Student: Which surface of the target does this antibody cover?

The target, an OmpA family protein from Puniceicoccus vermicola: MPRDSAFNILEGEQIRNVFPTIYFDFDQSFVRPVDRSTLEQVADALRAAPDDYLLIEGYCDWKGTTEYNLALGDRRATSVKDYIISLGIDPSRVEILSKGDLEAAPDAGPEGRALDRKAELVIVR

The starting antibody Fv: VH: EVQLVESGGGLVKPGGSLRLSCAASGYTLSNNGIHWVRQAPGKGLEWIGYILQFANYSHYNEKFKTRFTISVDKAKNSAYLQMNSLRAEDTAVYYCTRIFLQGLEKAYWGQGTLVTVSS VL: DIQMTQSPSSLSASVGDRVTITCRASEDVGKFLAWYQQKPGKVPKLLIYDTDNLKTGVPSRFSGTGSGTDYTLTISSLQPEDVATYFCQQYYRGPFTFGQGTKLEIK

Backbone model:
């Protein structure tokens, strides 16, 4: 039986670091070809474990306004979700959350900024 | 080329334990999933479970989850199936497999290893 | 659990015959369905994945079709080397499950 329709992501156990982090180029939100195999493994895992949910956390580097970066983080997480859904995963099993630049390293140089342009893939059980 | 080679099968008495190994080449287990499947002689196939990354994320057919544990050793690029409290009905050929998704990965089956549970 | 039921359980056919084996899932499996061939004493060999995609190296006489709960494997012209047991498998939702098998023999 699937989980109750009132599933609360905050009440589930979060399992992190199961999958590699997804990275983005500056001001971009599309899933890069190099990351597709990671998302295929996510879909395989979600099929094998039908009671698990996926939480996608979208992040940005420090450049730009906080409001802009909340929207960009949302677009990043949405792009990843859309790709997962295209692999046959029910949309109700995938949630997104934008972190914007909230956790960005302040004043990071180009390499540090690249590390903040990411989406994290969290299994919730 | 992906290759999966099972080993560790043999004769074991009821109530005993056995650990099967699955050595992978051309395939990195720590970044990819591995499945275990069994086939009793003259019977159909049963899915046992799946693991991704060492022991942190796994899912089992409820039939086996109290007696069987799947693990991965990253250094040896190998997966293991630990089987406890074995019964006669656990007699089967055991395979490690990679089940593919939408044509991007293909299923790879090892040659299997025979486990016989008998007095 | 999703149950997979194959039909027929066994069949005999002549070389050159068109052979059809069906697989019915107890619920929609979203085309996440594979067909395997297993010759006596050998490991299962993947023929078709995602309902209708032929694995590289599998002869073109094999084909698959279906959707929802009903899926079909077809051999357009049976050859002597096709004597085997054929299994379907769903990988839509764990536990992943297999059909009971269809034994195919030559008359």
């Amino acid at each position: 039986m699937p989980r109750d329709s009132a599933f609360n992501i905050l009440e589930g156990e979060q399992i992190r670091n199961v999958f590699p982090t997804i990275y983005f180029d500056f001001d971009q939100s599309f899933v890069r070809p190099v990351d597709r195999s990671t998302l295929e493994q996510v879909a395989d895992a979600l099929r094998a474990a039908p009671d698990d949910y996926l939480l996608i956390e979208g992040y940005c580097d420090w450049k730009g306004t906080t409001e802009y970066n909340l929207a960009l983080g949302d677009r990043r997480a949405t792009s990843v979700k859309d790709y997962i859904i295209s692999l046959g995963i029910d949309p109700s099993r995938v949630e997104i959350l934008s972190k914007g630049d909230l956790e960005a390293a302040p004043d990071a140089g180009p390499e540090g900024r690249a590390l903040d342009r990411k989406a994290e893939l969290v299994i919730v059980r | 080329e992906v290759q999966l080679v099972e080993s560790g099968g043999g004769l074991v008495k009821p109530g005993g334990s056995l650990r099967l190994s699955c050595a992978a080449s051309g395939y990195t287990l720590s970044n990819n999933g591995i499945h275990w499947v069994r086939q009793a002689p003259g019977k159909g196939l049963e899915w046992i479970g799946y693991i991704l990354q060492f022991a942190n994320y796994s899912h089992y057919n409820e039939k086996f989850k109290t007696r069987f544990t799947i693990s991965v050793d990253k250094a040896k690029n190998s997966a293991y199936l630990q089987m406890n409290s074995l019964r006669a009905e656990d007699t089967a050929v055991y395979y490690c497999t990679r089940i593919f998704l939408q044509g991007l990965e293909k299923a790879y089956w090892g040659q299997g290893t025979l486990v016989t549970v008998s007095s | 659990d999703i149950q997979m039921t194959q039909s027929p359980s066994s069949l005999s056919a002549s070389v050159g015959d068109r052979v059809t084996i069906t697989c019915r899932a107890s619920e929609d499996v979203g085309k996440f369905l594979a067909w395997y061939q297993q010759k006596p004493g050998k490991v299962p060999k993947l023929l078709i994945y995602d309902t209708d995609n032929l694995k590289t190296g599998v002869p073109s006489r094999f084909s698959g079709t279906g959707s929802g709960t009903d899926y079909t494997l077809t051999i357009s012209s049976l050859q002597p080397e096709d004597v085997a047991t054929y299994f379907c498998q769903q990988y839509y939702r764990g536990p992943f499950t297999f059909g009971q098998g269809t034994k195919l023999e030559i008359k």

Tutor: Mainly a helical face from E40 to A48, plus nearby loop and strand residues such as V18, F19 and R125. Every structure and binding effect here is inferred by computation rather than observed. Numbering is sequential along each chain. Antibody residues are marked heavy or light, and the rest are the target's. Each design is compared with the parent sequence, the best so far, and only improvements carry forward.

Student: Would the antibody bind better or worse after heavy G33S?

Tutor: Neither, it is predicted to be similar. Serine adds a small hydroxyl side chain to CDR-H1, but neither residue steadily contacts the target.

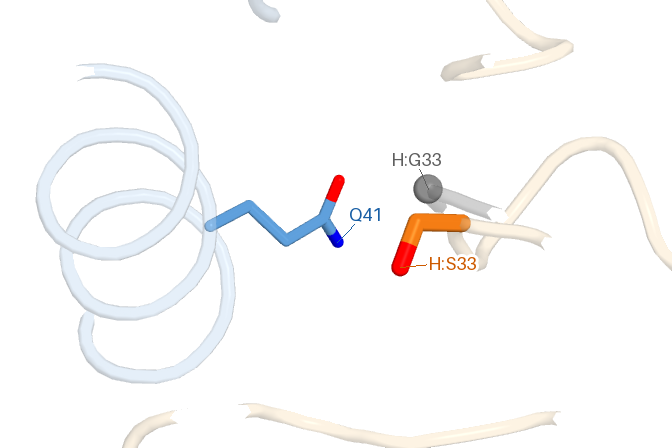
Heavy G33S near Q41, with the old residue gray, the new one orange and the target blue. Each close-up shows one of several predicted models, with close polar atoms joined by dashes; the text counts only contacts that most of the models share.

Student: Consider heavy L104Y. Does it raise, lower or preserve binding?

Tutor: It preserves predicted binding. Neither leucine nor tyrosine engages the target from this CDR-H3 position, so the ring seems to add nothing.

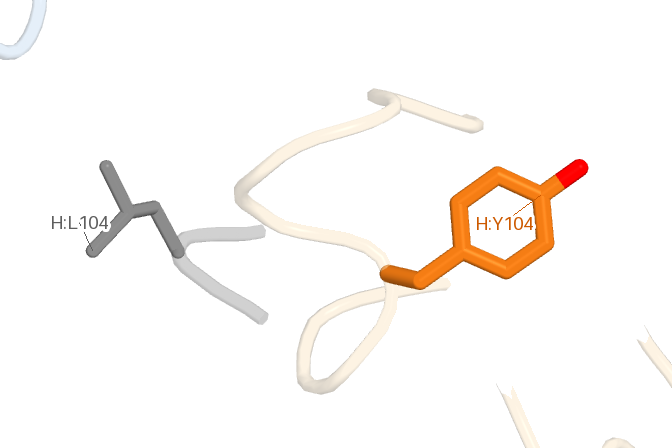
Heavy L104Y, with no target residue close enough to draw.

Student: Assess whether heavy N31W damages binding.

Tutor: It does; predicted binding suffers greatly. The CDR-H1 asparagine only grazes Q41, while tryptophan rests against P20 and makes a backbone hydrogen bond to Q41. These added contacts don't explain the loss.

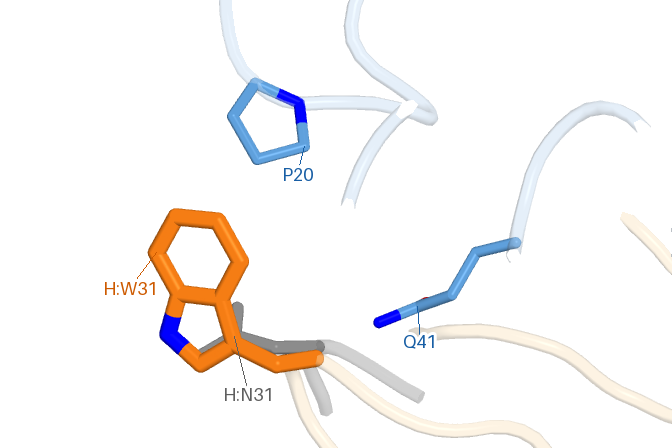
Heavy N31W with P20 and Q41.

Student: Would binding be better or worse after heavy H59I?

Tutor: Neither, the prediction is similar. Histidine in CDR-H2 touches A49, and isoleucine also reaches A45 and A48, a nonpolar patch that suits it. Heavy F54 gains V18 while heavy Y50 loses A48, so the changes may balance.

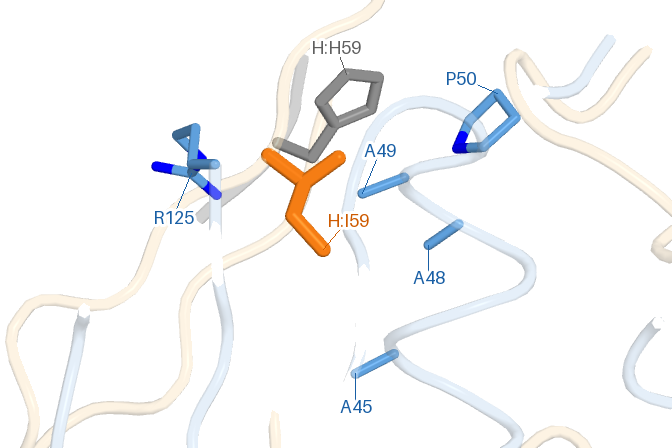
Heavy H59I with A45, A48 and A49.

Student: Consider heavy S58P. What happens to binding?

Tutor: It falls sharply in the model. This CDR-H2 serine makes a backbone hydrogen bond to R125, which proline loses, plausibly because its ring restricts the backbone and removes the amide hydrogen. Heavy Y50 also loses A45. New hydrogen bonds from heavy N31 to Q41 and heavy Y57 to R125 apparently don't compensate.

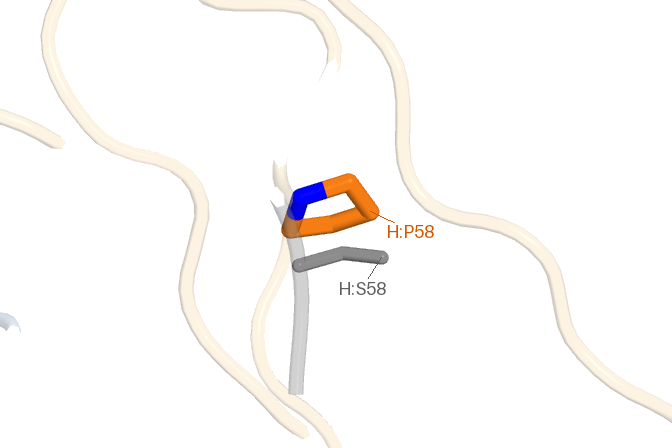
Heavy S58P, with no target residue close enough to draw.

Student: Does heavy G103H damage binding?

Tutor: It doesn't; predicted binding improves. Glycine at this CDR-H3 position has no lasting contact, whereas histidine lies against E40 and hydrogen-bonds to it. Its ring can donate a hydrogen bond to a carboxylate, which probably explains the gain. The swap joins the parent sequence.

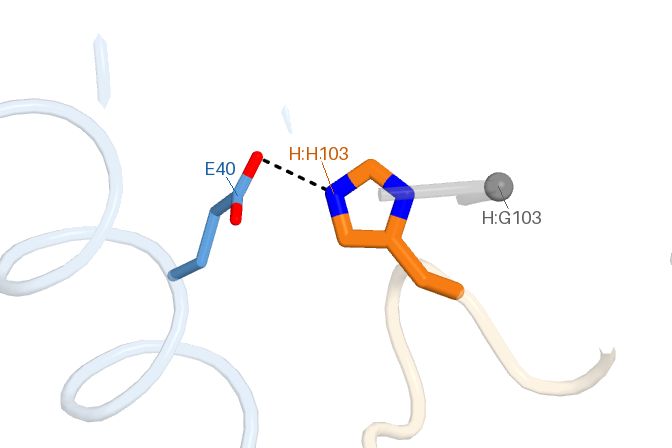
Heavy G103H with E40.

Student: Would the antibody bind better or worse after heavy F54I?

Tutor: Neither, binding is expected to be similar. One hydrophobic residue replaces another in CDR-H2, and neither holds a steady target contact.

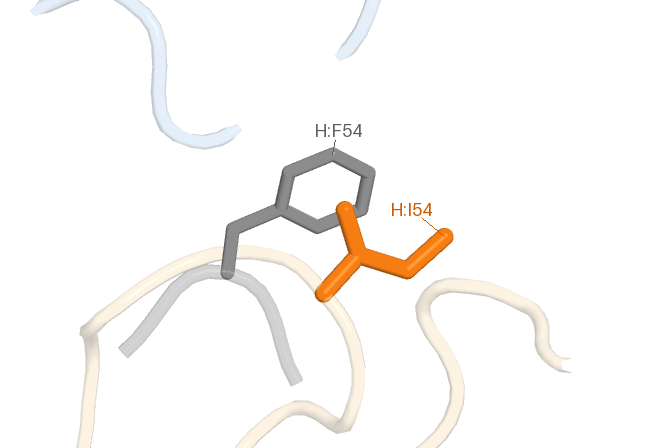
Heavy F54I, with no target residue close enough to draw.

Student: Consider heavy Y57D + heavy H59W + heavy L101K + light Y92D. Does binding rise, fall or hold?

Tutor: It is predicted to fall steeply. In the parent sequence, heavy Y57 touches V18, A45, I123 and R125 and hydrogen-bonds to the target's D52. Heavy H59 covers A48 and A49, heavy L101 meets D44 and R47, and light Y92 brushes R47. Aspartate beside D52 could be repelled, but the variant can't be placed reliably, and no single swap can be blamed.

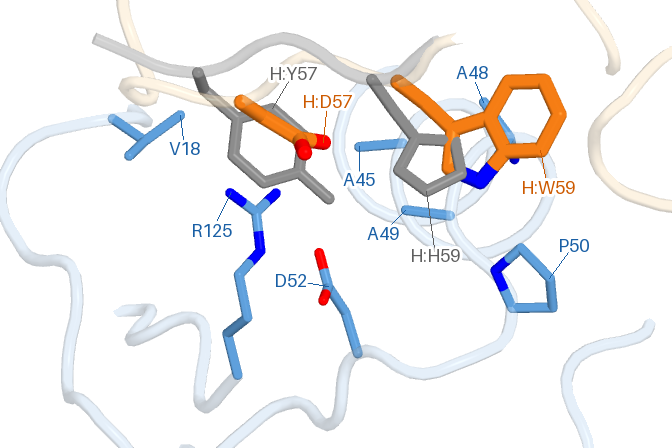
Heavy Y57D + heavy H59W overlaid on the parent's pose, with V18, A48, A49, D52 and R125.

Student: Assess whether heavy Y57L + heavy L101M + light F32M + light G94K damages binding.

Tutor: It does, severely, by prediction. Leucine lacks the ring and hydroxyl of heavy Y57, and the other three positions all contact R47 in the parent sequence. Both patches may be disturbed, though the new contacts are too uncertain to read.

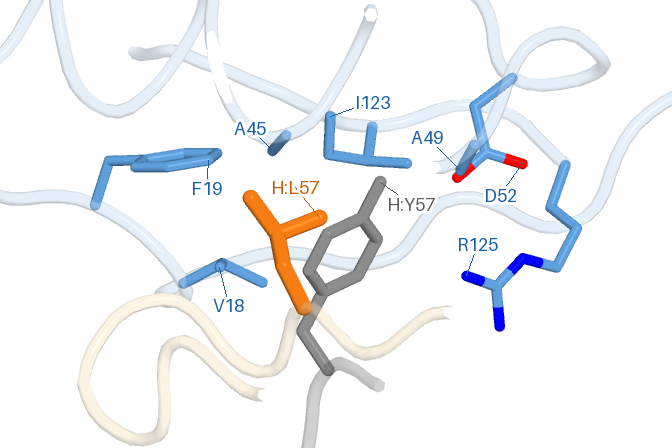
Heavy Y57L overlaid on the parent's pose, with V18, D52, I123 and R125.

Student: Is binding better or worse after light G94M alone?

Tutor: Far worse, the model suggests. This CDR-L3 glycine shares a backbone-to-backbone hydrogen bond with R47, and with methionine no dependable arrangement emerges. Such a close approach may leave no room for a long side chain, or need a backbone shape that glycine adopts easily.

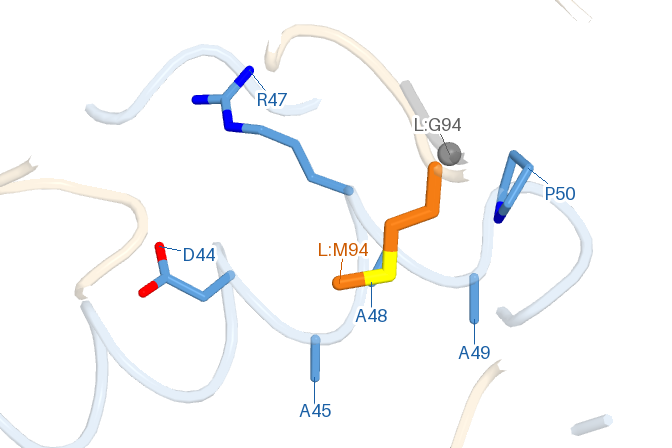
Light G94M overlaid on the parent's pose, with R47, A48 and P50.

Student: Consider heavy F54I + heavy I99M + heavy F100M + light D52S. Does it raise, lower or preserve binding?

Tutor: It raises predicted binding, and all four swaps enter the parent sequence. Heavy 54 and light 52, in CDR-L2, still lack steady contacts, and both CDR-H3 methionines only skim D44, as their predecessors do. Elsewhere, light Y92 settles against R47 and heavy Y57 loses A45. The loops may shift subtly, but the contacts offer no clear explanation, and heavy F54I alone is neutral.

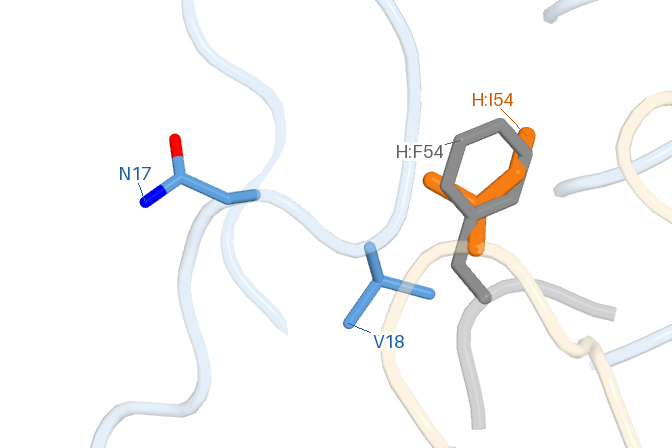
Heavy F54I with N17 and V18.

Student: Does heavy Y57L + heavy S58K + heavy L101Y + light F32K damage binding?

Tutor: It does; computed binding suffers badly. The swaps remove the tyrosine spanning I15, V18, I123 and R125, and the leucine against D44 and R47. They also put lysines where heavy S58 grazes R125 and light F32 meets R47. Charge repulsion is plausible, but the variant's placement is unresolved.

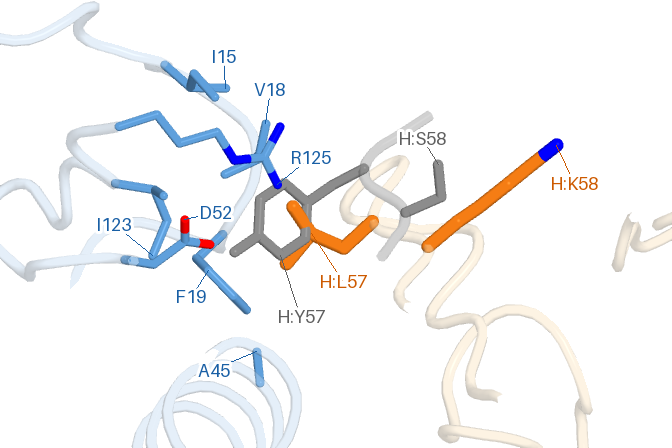
Heavy Y57L + heavy S58K with I15, V18, D52, I123 and R125.

Student: Would the antibody bind better or worse after heavy Y57A?

Tutor: Worse, by prediction. Alanine gives up the tyrosine's contacts with I15, V18, I123 and R125 and its hydrogen bond to the target's D52, presumably being too short to reach. Nearby, heavy L52 trades F19 for Q41, and heavy A55 picks up F19.

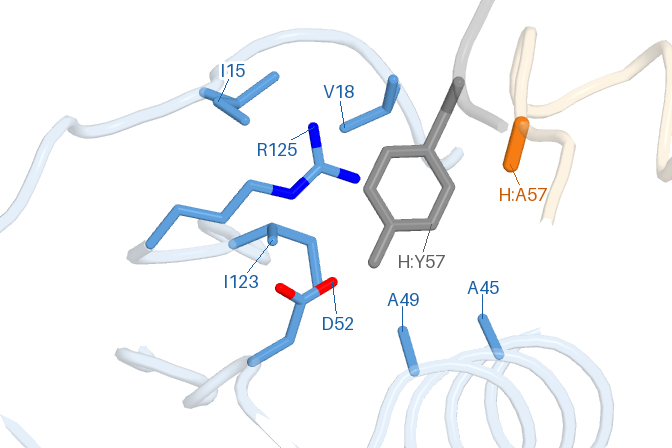
Heavy Y57A with I15, V18, D52, I123 and R125.

Student: Consider heavy M100E + heavy E105D + heavy A107S + light F96L. How does binding respond?

Tutor: Modelled binding drops. Light F96 in CDR-L3 lies against R47 and A48, while leucine holds neither, and light Y92 loses R47 too. Heavy 100 still only skims D44, now with a like charge, and heavy 105 and 107 stay out of contact. Lost aromatic packing may outweigh new CDR-H2 contacts with F19, Q41 and A45, but no swap is isolated.

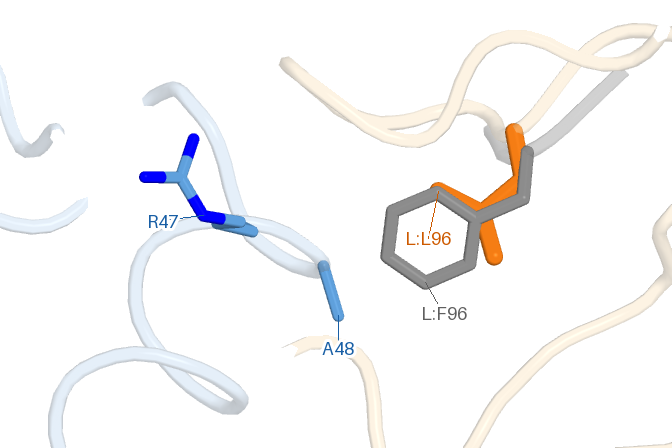
Light F96L with R47 and A48.

Student: Assess whether heavy Q102L + heavy H103N + light F32Y + light G94S damages binding.

Tutor: It does; the predicted loss is large. In the parent sequence, heavy Q102 hydrogen-bonds to D44, heavy H103 to E40, and both light residues meet R47. Leucine's side chain cannot hydrogen-bond, and serine may crowd the glycine site, but without a trustworthy complex these remain guesses.

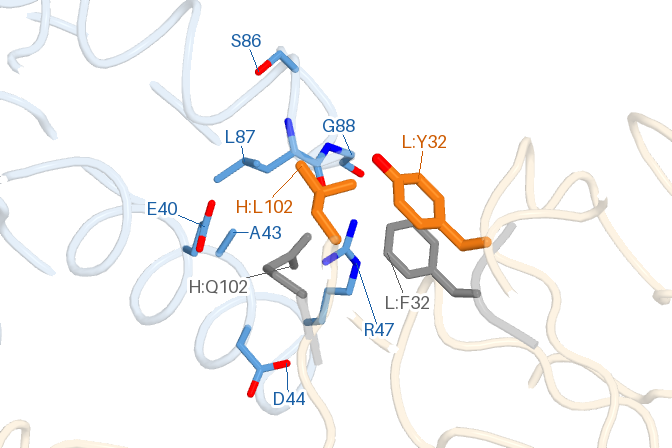
Heavy Q102L + light F32Y with E40, D44, R47 and L87.

Student: Would binding be better or worse after light G94K alone?

Tutor: Much worse, as computed. Glycine's backbone bonds to that of R47, while the lysine variant finds no convincing fit. Uncharged methionine fares similarly, so bulk or backbone shape seems a likelier cause than charge.

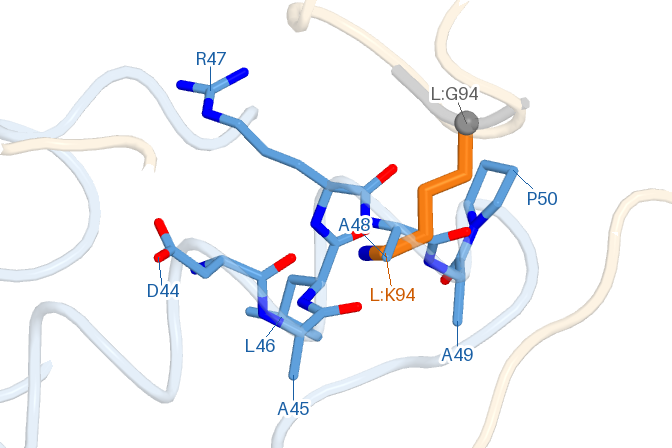
Light G94K overlaid on the parent's pose, with R47, A48 and P50.

Student: Consider heavy N31H + heavy L52W + heavy A55W + heavy Y57K. Does it raise, lower or preserve binding?

Tutor: It greatly lowers predicted binding. Heavy 31 keeps its backbone bond to Q41. Tryptophan extends heavy 52 from F19 to P20, Q41 and V42, and heavy 55 from V18 to F19 and P20. Heavy K57 forms a salt bridge with the target's D52, but loses I15 and I123 and sits near the positive R125. Light Y92 also loses R47. Repulsion or crowding may outweigh the added contacts.

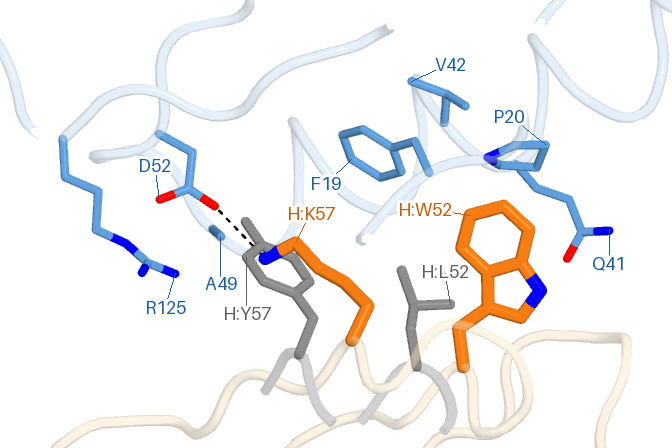
Heavy Y57K + heavy L52W with F19, P20, Q41, D52 and R125.

Student: Which design is best overall?

Tutor: The one carrying heavy F54I + heavy I99M + heavy F100M + heavy G103H + light D52S. It is predicted to bind far better than the start, with moderate confidence in its interface.

Its sequence: VH: EVQLVESGGGLVKPGGSLRLSCAASGYTLSNNGIHWVRQAPGKGLEWIGYILQIANYSHYNEKFKTRFTISVDKAKNSAYLQMNSLRAEDTAVYYCTRMMLQHLEKAYWGQGTLVTVSS VL: DIQMTQSPSSLSASVGDRVTITCRASEDVGKFLAWYQQKPGKVPKLLIYDTSNLKTGVPSRFSGTGSGTDYTLTISSLQPEDVATYFCQQYYRGPFTFGQGTKLEIK

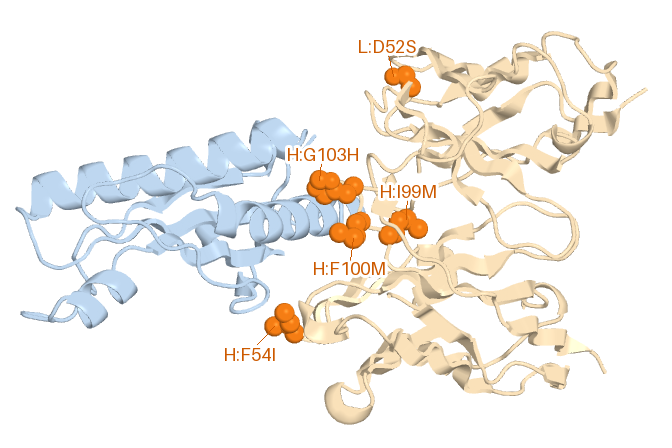
The final complex, with the target pale blue, the antibody pale orange and side chains that differ from the start as orange spheres.

Student: So what does this target want from a binder?

Tutor: The predictions favor hydrogen-bond donors facing the acidic E40 and D44, namely heavy H103 and heavy Q102, with hydrophobic heavy L101 alongside. Around R47 and A48 they favor keeping the aromatic light F32, light Y92 and light F96, though these positions, like heavy 101 and 102, change only in combinations. Single swaps support glycine at light 94 for the backbone bond to R47, and tyrosine at heavy 57 to cover I15, V18 and I123 while bonding to the target's D52. They disfavor long side chains at light 94, proline at heavy 58, tryptophan at heavy 31 and, less certainly, positive charges beside R47 or R125.